The starting design is a nanobody (VHH) directed at a nuclear transport factor 2 family protein from Sphingomonadaceae. Every structure and outcome here comes from prediction, and nothing about binding has been measured.

Target sequence: MSEDHILDRFFNSMQGCRTDIVRECLTEDAIVWHSFDRVAMTPDDVVKSWEAIAARYTETSVTDIRRQTTPTGFVQQHLFVVRAGDGPRKAWPVCVVVQIADGRIARLDEYIDLSGGFEPAEGDLVTPGL

Starting nanobody: QVQLQESGGGLVQAGGSLRLSCTVSGRLDFNFVMGWFRQAAGKGREFVAAMYWRSGITYHTDSVKGRFTISKDSAKNTMYLQMNSLKPEDTAVYYCAHRFPLGDPSNDEDYDNWGQGTQVTVSS

Computed backbone of the complex, before any changes:
């Protein structure tokens, strides 16, 4: 897994609110969708969502990544980790199903258990070499 | 930075109806959750209903399901709680609240902004 993987570029763009990178990672007609609100988000909506995340959290990251290639893209499991200021970190287990077109994300469906939020341990904050 | 104002409370007889309103102002994110909670005298705050703003998906506590309906008017940034078939046990101060979408919509600890409350009194 290199720093240049499309999903790593996409999710890492949350830290520091790199909206230029968000737009580069998505096709013009891309849809990003979350299980908890079931909203079909356009690229413009994703930019607004990243801005809202950056306004609320000083740290965001995706850790404990496990990724599998599919015929049309990827399935990725990870922890979504956030922190506001000097407060405790909070994490949620996440699964994303991703469709790729022309090297960019055309569809991303995120399944997250909002009741499963927890304070991560140190081992949860690293991506295993597996 | 988000302000909430409830209105529409009052005294009503059992079996009656009221509609509460919650006007949302200030800087609103693209998506958020709005909730209704209530607190009867001498008791803790209880979840009543919540709505994911953008999708309109709603949740209601079991004791109000079928009697209370949460809704919105997006143009007015106003959330409503239609309360039908009111019972004396519905007597409480009703609060609206706002939160970021991540977290349990029924958990009051996850809400960041709260209104001042509006009293609902249901006489027998």
């Amino acid at each position: 897994m290199s720093e240049d993987h499309i999903l790593d570029r996409f999710f890492n763009s949350m830290q520091g609110c790199r909206t230029d990178i968000v737009r580069e990672c998505l096709t013009e007609d891309a849809i990003v969708w979350h299980s908890f609100d079931r909203v079909a988000m356009t690229p413009d909506d994703v930019v607004k969502s990243w801005e809202a995340i950056a306004a609320r959290y000083t740290e965001t990251s995706v850790t404990d990544i496990r990724r599998q290639t599919t015929p049309t893209g990827f399935v990725q499991q990870h922890l979504f980790v956030v922190r506001a200021g000097d407060g405790p970190r909070k994490a949620w287990p996440v699964c994303v199903v991703v469709q790729i077109a022309d090297g960019r994300i055309a569809r991303l469906d995120e399944y997250i258990d909002l009741s499963g939020g927890f304070e991560p341990a140190e081992g949860d904050l690293v991506t295993p070499g597996l | 930075q988000v302000q909430l104002q409830e209105s529409g409370g009052g005294l009503v007889q059992a079996g009656g109806s009221l509609r509460l309103s919650c006007t949302v102002s200030g800087r609103l994110d693209f998506n958020f959750v709005m909730g209704w909670f209530r607190q009867a005298a001498g008791k803790g705050r209880e979840f009543v209903a919540a709505m994911y703003w953008r999708s309109g998906i709603t949740y209601h506590t079991d004791s109000v399901k079928g009697r209370f309906t949460i809704s919105k008017d997006s143009a007015k940034n106003t959330m409503y709680l239609q309360m039908n078939s009111l019972k004396p046990e519905d007597t409480a101060v009703y609060y609206c609240a706002h939160r970021f979408p991540l977290g349990d919509p029924s958990n009051d600890e996850d809400y960041d902004n709260w209104g001042q409350g509006t009293q609902v009194t249901v006489s027998s």

Residues are numbered sequentially along each chain, rather than by an antibody scheme. All three CDRs reach the target. In CDR1, D29 rests on the target's A52, F30 lies against its M41, D45 and K48, and N31 hydrogen bonds to its D37. CDR2 follows a target loop: Y52 covers F36 and D37, R54 touches V39, S55 hydrogen bonds to the D37 backbone, and I57 lies along D37 and R38. In CDR3, F100 sits against the target's A52, I53, R56 and Y57, L102 reaches its strand residues F80 and W92, and D112 forms a salt bridge with its R56.

## Variant 1: D112P

D112P in CDR3 leaves predicted affinity about the same. The salt bridge to the target's R56 disappears, and proline makes no lasting contact in its place. The ion pair may contribute little, as is common when water competes for both charges. The starting design remains the running best.

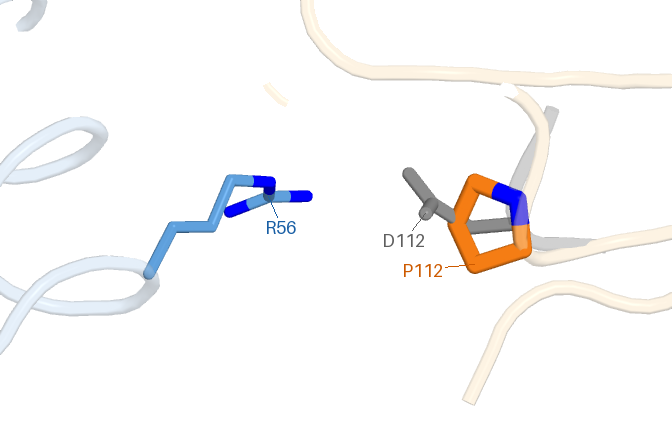
D112P near the target's R56, with the old side chain in gray, the new one in orange and target residues in blue. Only one of the repeated predictions is pictured each time, with dashes for its possible hydrogen bonds; the discussion ignores those that don't recur across predictions.

## Variant 2: Y52K

With Y52K in CDR2, the design ranks far lower. Tyrosine lays its ring against the target's F36 and D37, whereas the lysine variant cannot be placed with confidence. A positive charge might seem suited to D37, but the result suggests that the broad aromatic face matters more. Y52 stays.

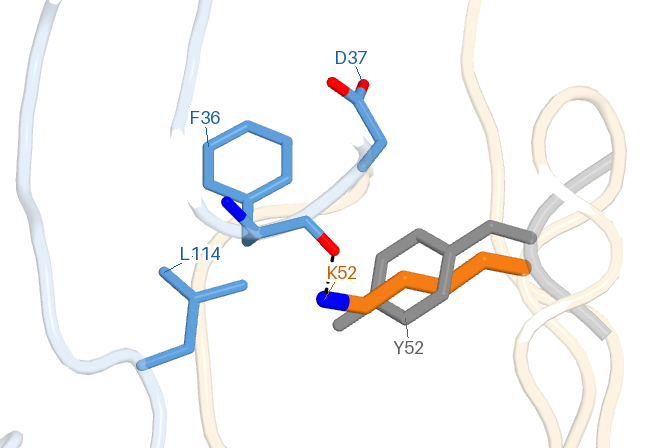
Y52K beside the target's F36, D37 and L114.

## Variant 3: F30W+P101I

F30W+P101I is predicted to stabilize the complex. In CDR1, tryptophan meets the same target residues as phenylalanine, M41, D45 and K48, with a larger ring. In CDR3, proline only grazes the target's F36 and L114, while isoleucine settles against F36. Both mutations plausibly bury more nonpolar surface, though their contributions cannot be separated. The pair is carried forward as the running best.

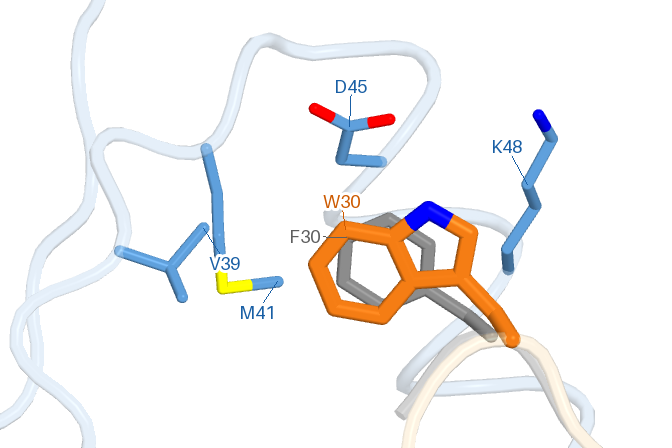
F30W among the target's V39, M41, D45 and K48.

## Variant 4: S55F+I57K

Predicted affinity decreases sharply with S55F+I57K, both in CDR2. Phenylalanine gives up serine's hydrogen bond to the target's D37 backbone and leans on D37 and V39 instead. Lysine replaces isoleucine's contact with D37 and R38 by a positive charge close to R38. Charge repulsion and crowding are both possible causes, and neither mutation is kept.

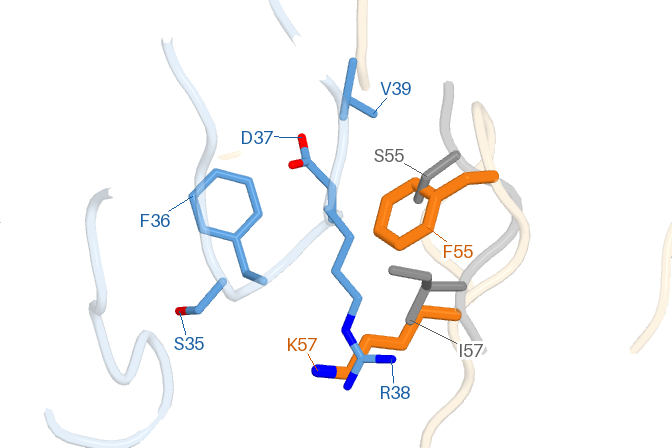
S55F+I57K along the target's S35, F36, D37, R38 and V39.

## Variant 5: I57Y

I57Y ranks about level with the running best. Tyrosine loses isoleucine's contact with the target's D37, but stays against R38 and adds a hydrogen bond to it. The trade appears even, suggesting that this position has room for a larger, uncharged side chain. I57 is retained.

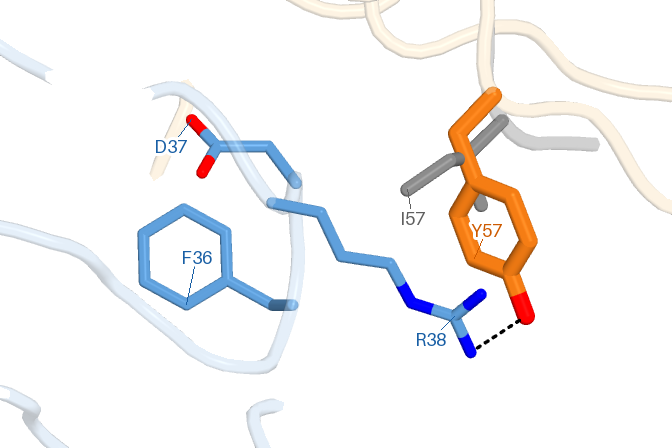
I57Y next to the target's F36, D37 and R38.

## Variant 6: Y52N+L102M

Y52N+L102M is expected to reduce affinity. In the running best, Y52 touches the target's F36, D37 and L114, while the shorter asparagine only brushes D37. Methionine in CDR3 keeps leucine's contacts with the target's F80 and W92 and extends to F36 and L114. Losing the ring is the likelier cause, given Y52K, but L102M is not tested alone. Both are dropped.

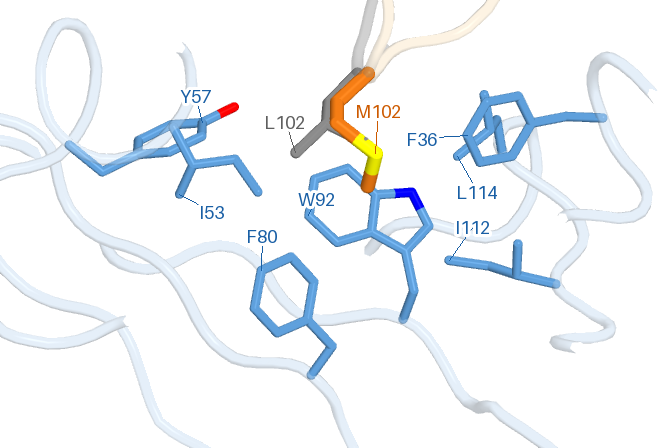
L102M with the target's F36, I53, Y57, F80, W92, I112 and L114.

## Variant 7: D112Y

The design ranks lower with D112Y. Tyrosine exchanges the salt bridge to the target's R56 for a hydrogen bond and side-chain packing with that arginine. Since proline loses the bridge at no apparent cost, the missing charge is an insufficient explanation. The bulky ring may be awkward here, though the contacts do not show why. D112 stays.

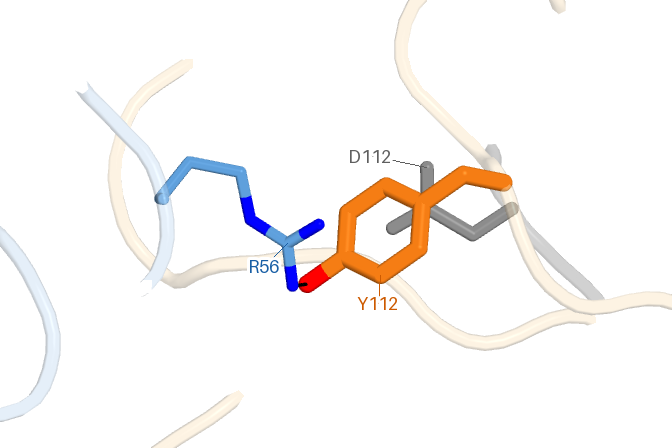
D112Y beside the target's R56.

## Variant 8: I101Y

I101Y is predicted to destabilize the complex. Tyrosine stays on the target's F36, as isoleucine does, and adds a hydrogen bond to its S49. Elsewhere, the binder's W30 gains contact with S49, and its R54 leaves the target's V39. The larger side chain may shift neighbouring loops at a cost the new bond does not repay. I101 is kept.

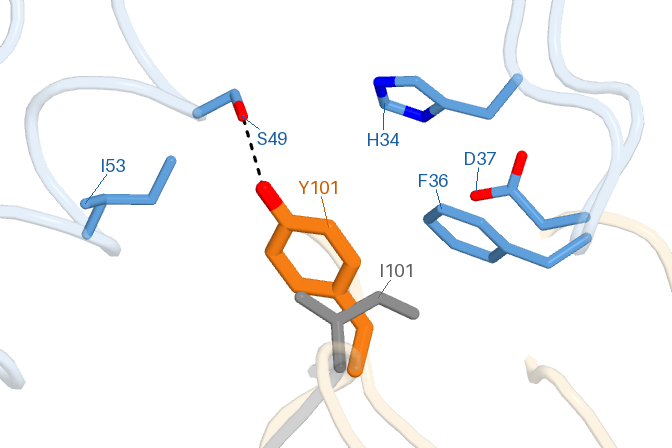
I101Y among the target's H34, F36, D37, S49 and I53.

## Variant 9: W30Y+I57R

For W30Y+I57R, predicted affinity decreases. Tyrosine hydrogen bonds to the target's D45 and still touches K48, but loses tryptophan's contact with M41. Arginine hydrogen bonds to the backbone of the target's S35 and F36, yet lies against the like-charged R38. The binder also loses its N31 hydrogen bond to D37 and its R54 contact with V39. Either mutation could be responsible, although this again associates a positive charge at 57 with a poorer result. The running best is unchanged.

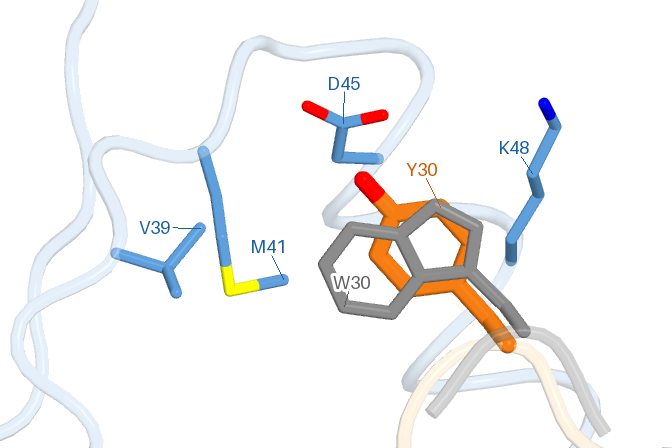
W30Y facing the target's V39, M41, D45 and K48.

## Variant 10: S55R

S55R makes little difference to predicted affinity. Serine's hydrogen bond to the target's D37 backbone is replaced by one to the R38 backbone, and arginine also lies against R38. A long, flexible side chain thus seems tolerated here, even a positive one. The mutation is not carried forward.

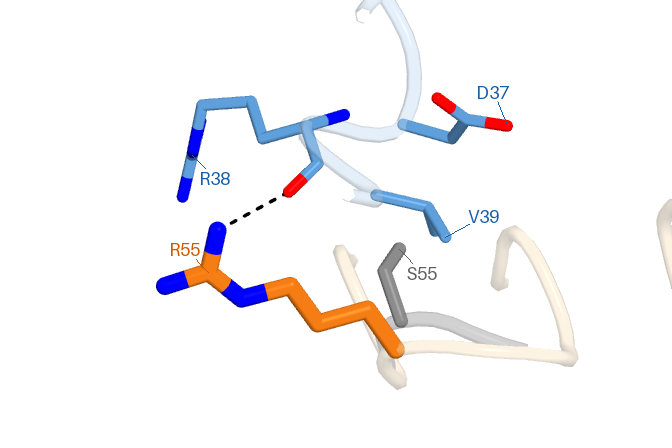
S55R near the target's D37, R38 and V39.

## Variant 11: D29G

D29G in CDR1 ranks lower than the running best. Aspartate rests on the target's helix at A52, whereas glycine has no persistent contact, and the binder's R54 also slips off the target's V39. Beyond the lost contact, glycine may make CDR1 more flexible and costlier to order. D29 stays.

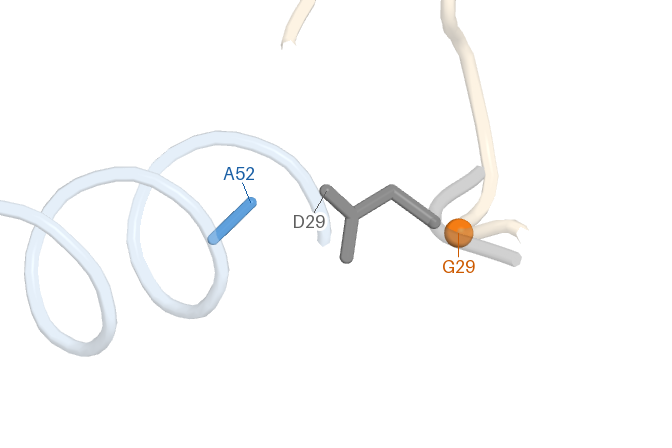
D29G next to the target's A52.

## Variant 12: R99A

R99A in CDR3 is expected to enhance affinity. Neither arginine nor alanine makes stable contact with the target, but the binder's L102 moves off the target's F80 and onto F36. The effect is probably indirect, perhaps through a better-seated CDR3 or less positive charge near the interface. The contacts do not settle which. R99A joins the running best.

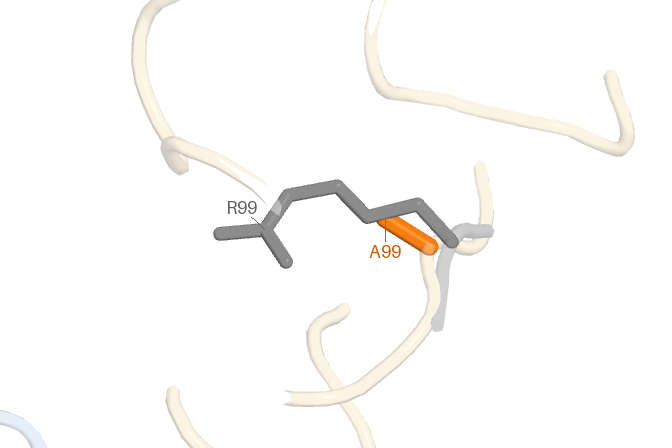
R99A, with no target residue close enough to be drawn.

## Variant 13: S55G

Predicted affinity increases with S55G. Glycine gives up the hydrogen bond to the target's D37 backbone and only skims D37 and V39. Meanwhile, the binder's W30 gains a hydrogen bond to the target's D45, and its R54 leaves V39. Because arginine is tolerated at 55, simple relief of crowding is an incomplete explanation. Glycine may instead permit a backbone shape that lets the nanobody sit better. This variant becomes the running best.

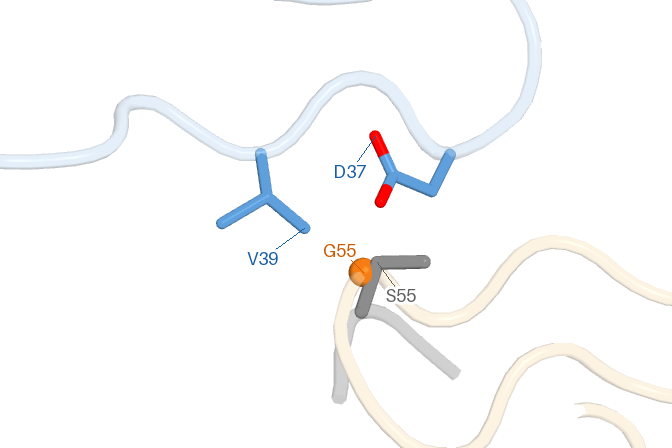
S55G beside the target's D37 and V39.

## Variant 14: W30K

W30K is predicted to destabilize the complex severely. Tryptophan spans the target's V39, M41, D45 and K48 and hydrogen bonds to D45. Lysine forms a salt bridge with D45, but abandons V39 and M41 and lies against the like-charged K48.

The wider interface shifts too. The binder's Y52 gains contact with L114, and R54 touches V39 and pairs with D45, while D29 loses A52 and L102 loses F36 and W92. New salt bridges apparently cannot replace the ring as an anchor, so W30 is retained.

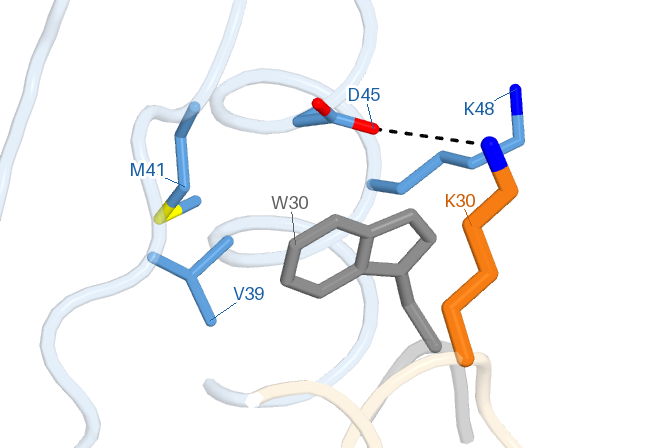
W30K against the target's V39, M41, D45 and K48.

## Variant 15: F100L

F100L in CDR3 ranks far lower. Phenylalanine contacts the target's A52, I53, R56 and Y57, while leucine holds on to R56 alone. The binder's L102 also drifts from the target's F36 to Y57. Hydrophobicity alone seems insufficient at this site, which appears to need the reach and flat shape of a ring. F100 stays.

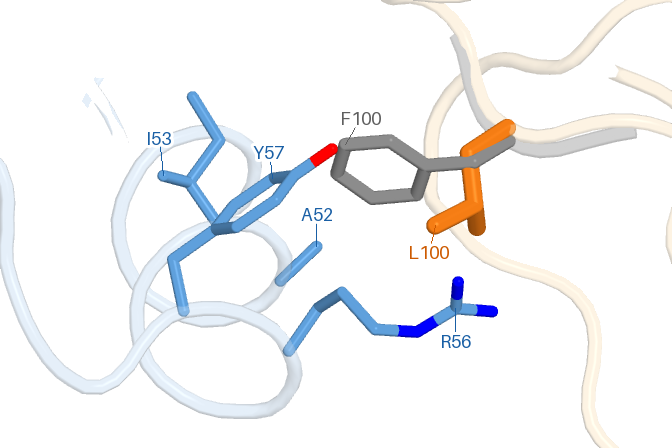
F100L with the target's A52, I53, R56 and Y57.

## The final design

The best design overall is variant 13, which carries F30W+S55G+R99A+P101I. It ranks far higher than the start, and its interface is predicted with confidence. That interface also includes a contact between the binder's D104 and the target's S115.

Final nanobody: QVQLQESGGGLVQAGGSLRLSCTVSGRLDWNFVMGWFRQAAGKGREFVAAMYWRGGITYHTDSVKGRFTISKDSAKNTMYLQMNSLKPEDTAVYYCAHAFILGDPSNDEDYDNWGQGTQVTVSS

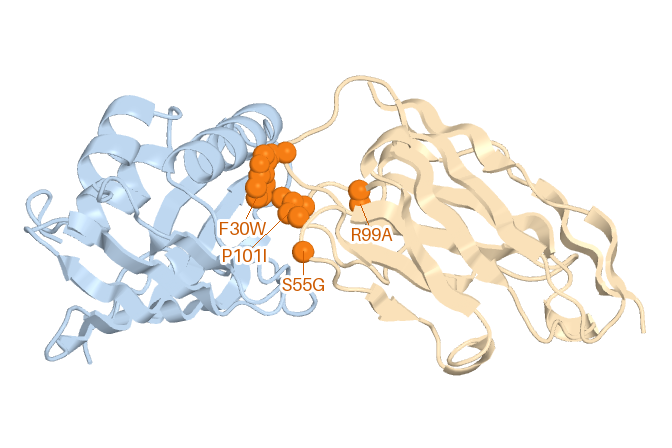
The final complex, with the target in pale blue, the binder in pale orange and side chains that differ from the start as orange spheres.

## What this target wants

The predictions favor aromatic anchors on the binder: W30 across the target's V39, M41, D45 and K48, Y52 on its F36 and D37, and F100 against its A52, I53, R56 and Y57. Aliphatic side chains complete the surface, with I101 on F36 and L102 on F36 and W92. The binder's D29 is preferred to glycine, and N31 keeps its hydrogen bond to the target's D37.

Small residues are favored at binder positions 55 and 99, apparently for indirect reasons. Position 57 accepts isoleucine or tyrosine, and the salt bridge from D112 appears dispensable.

The predictions argue against replacing the anchor rings with lysine or leucine, and against tyrosine at 101 or 112. Positive charge at 57, beside the target's R38, also looks unfavorable, though it is only tested alongside other mutations. An added hydrogen bond or salt bridge is not expected to make up for lost aromatic packing.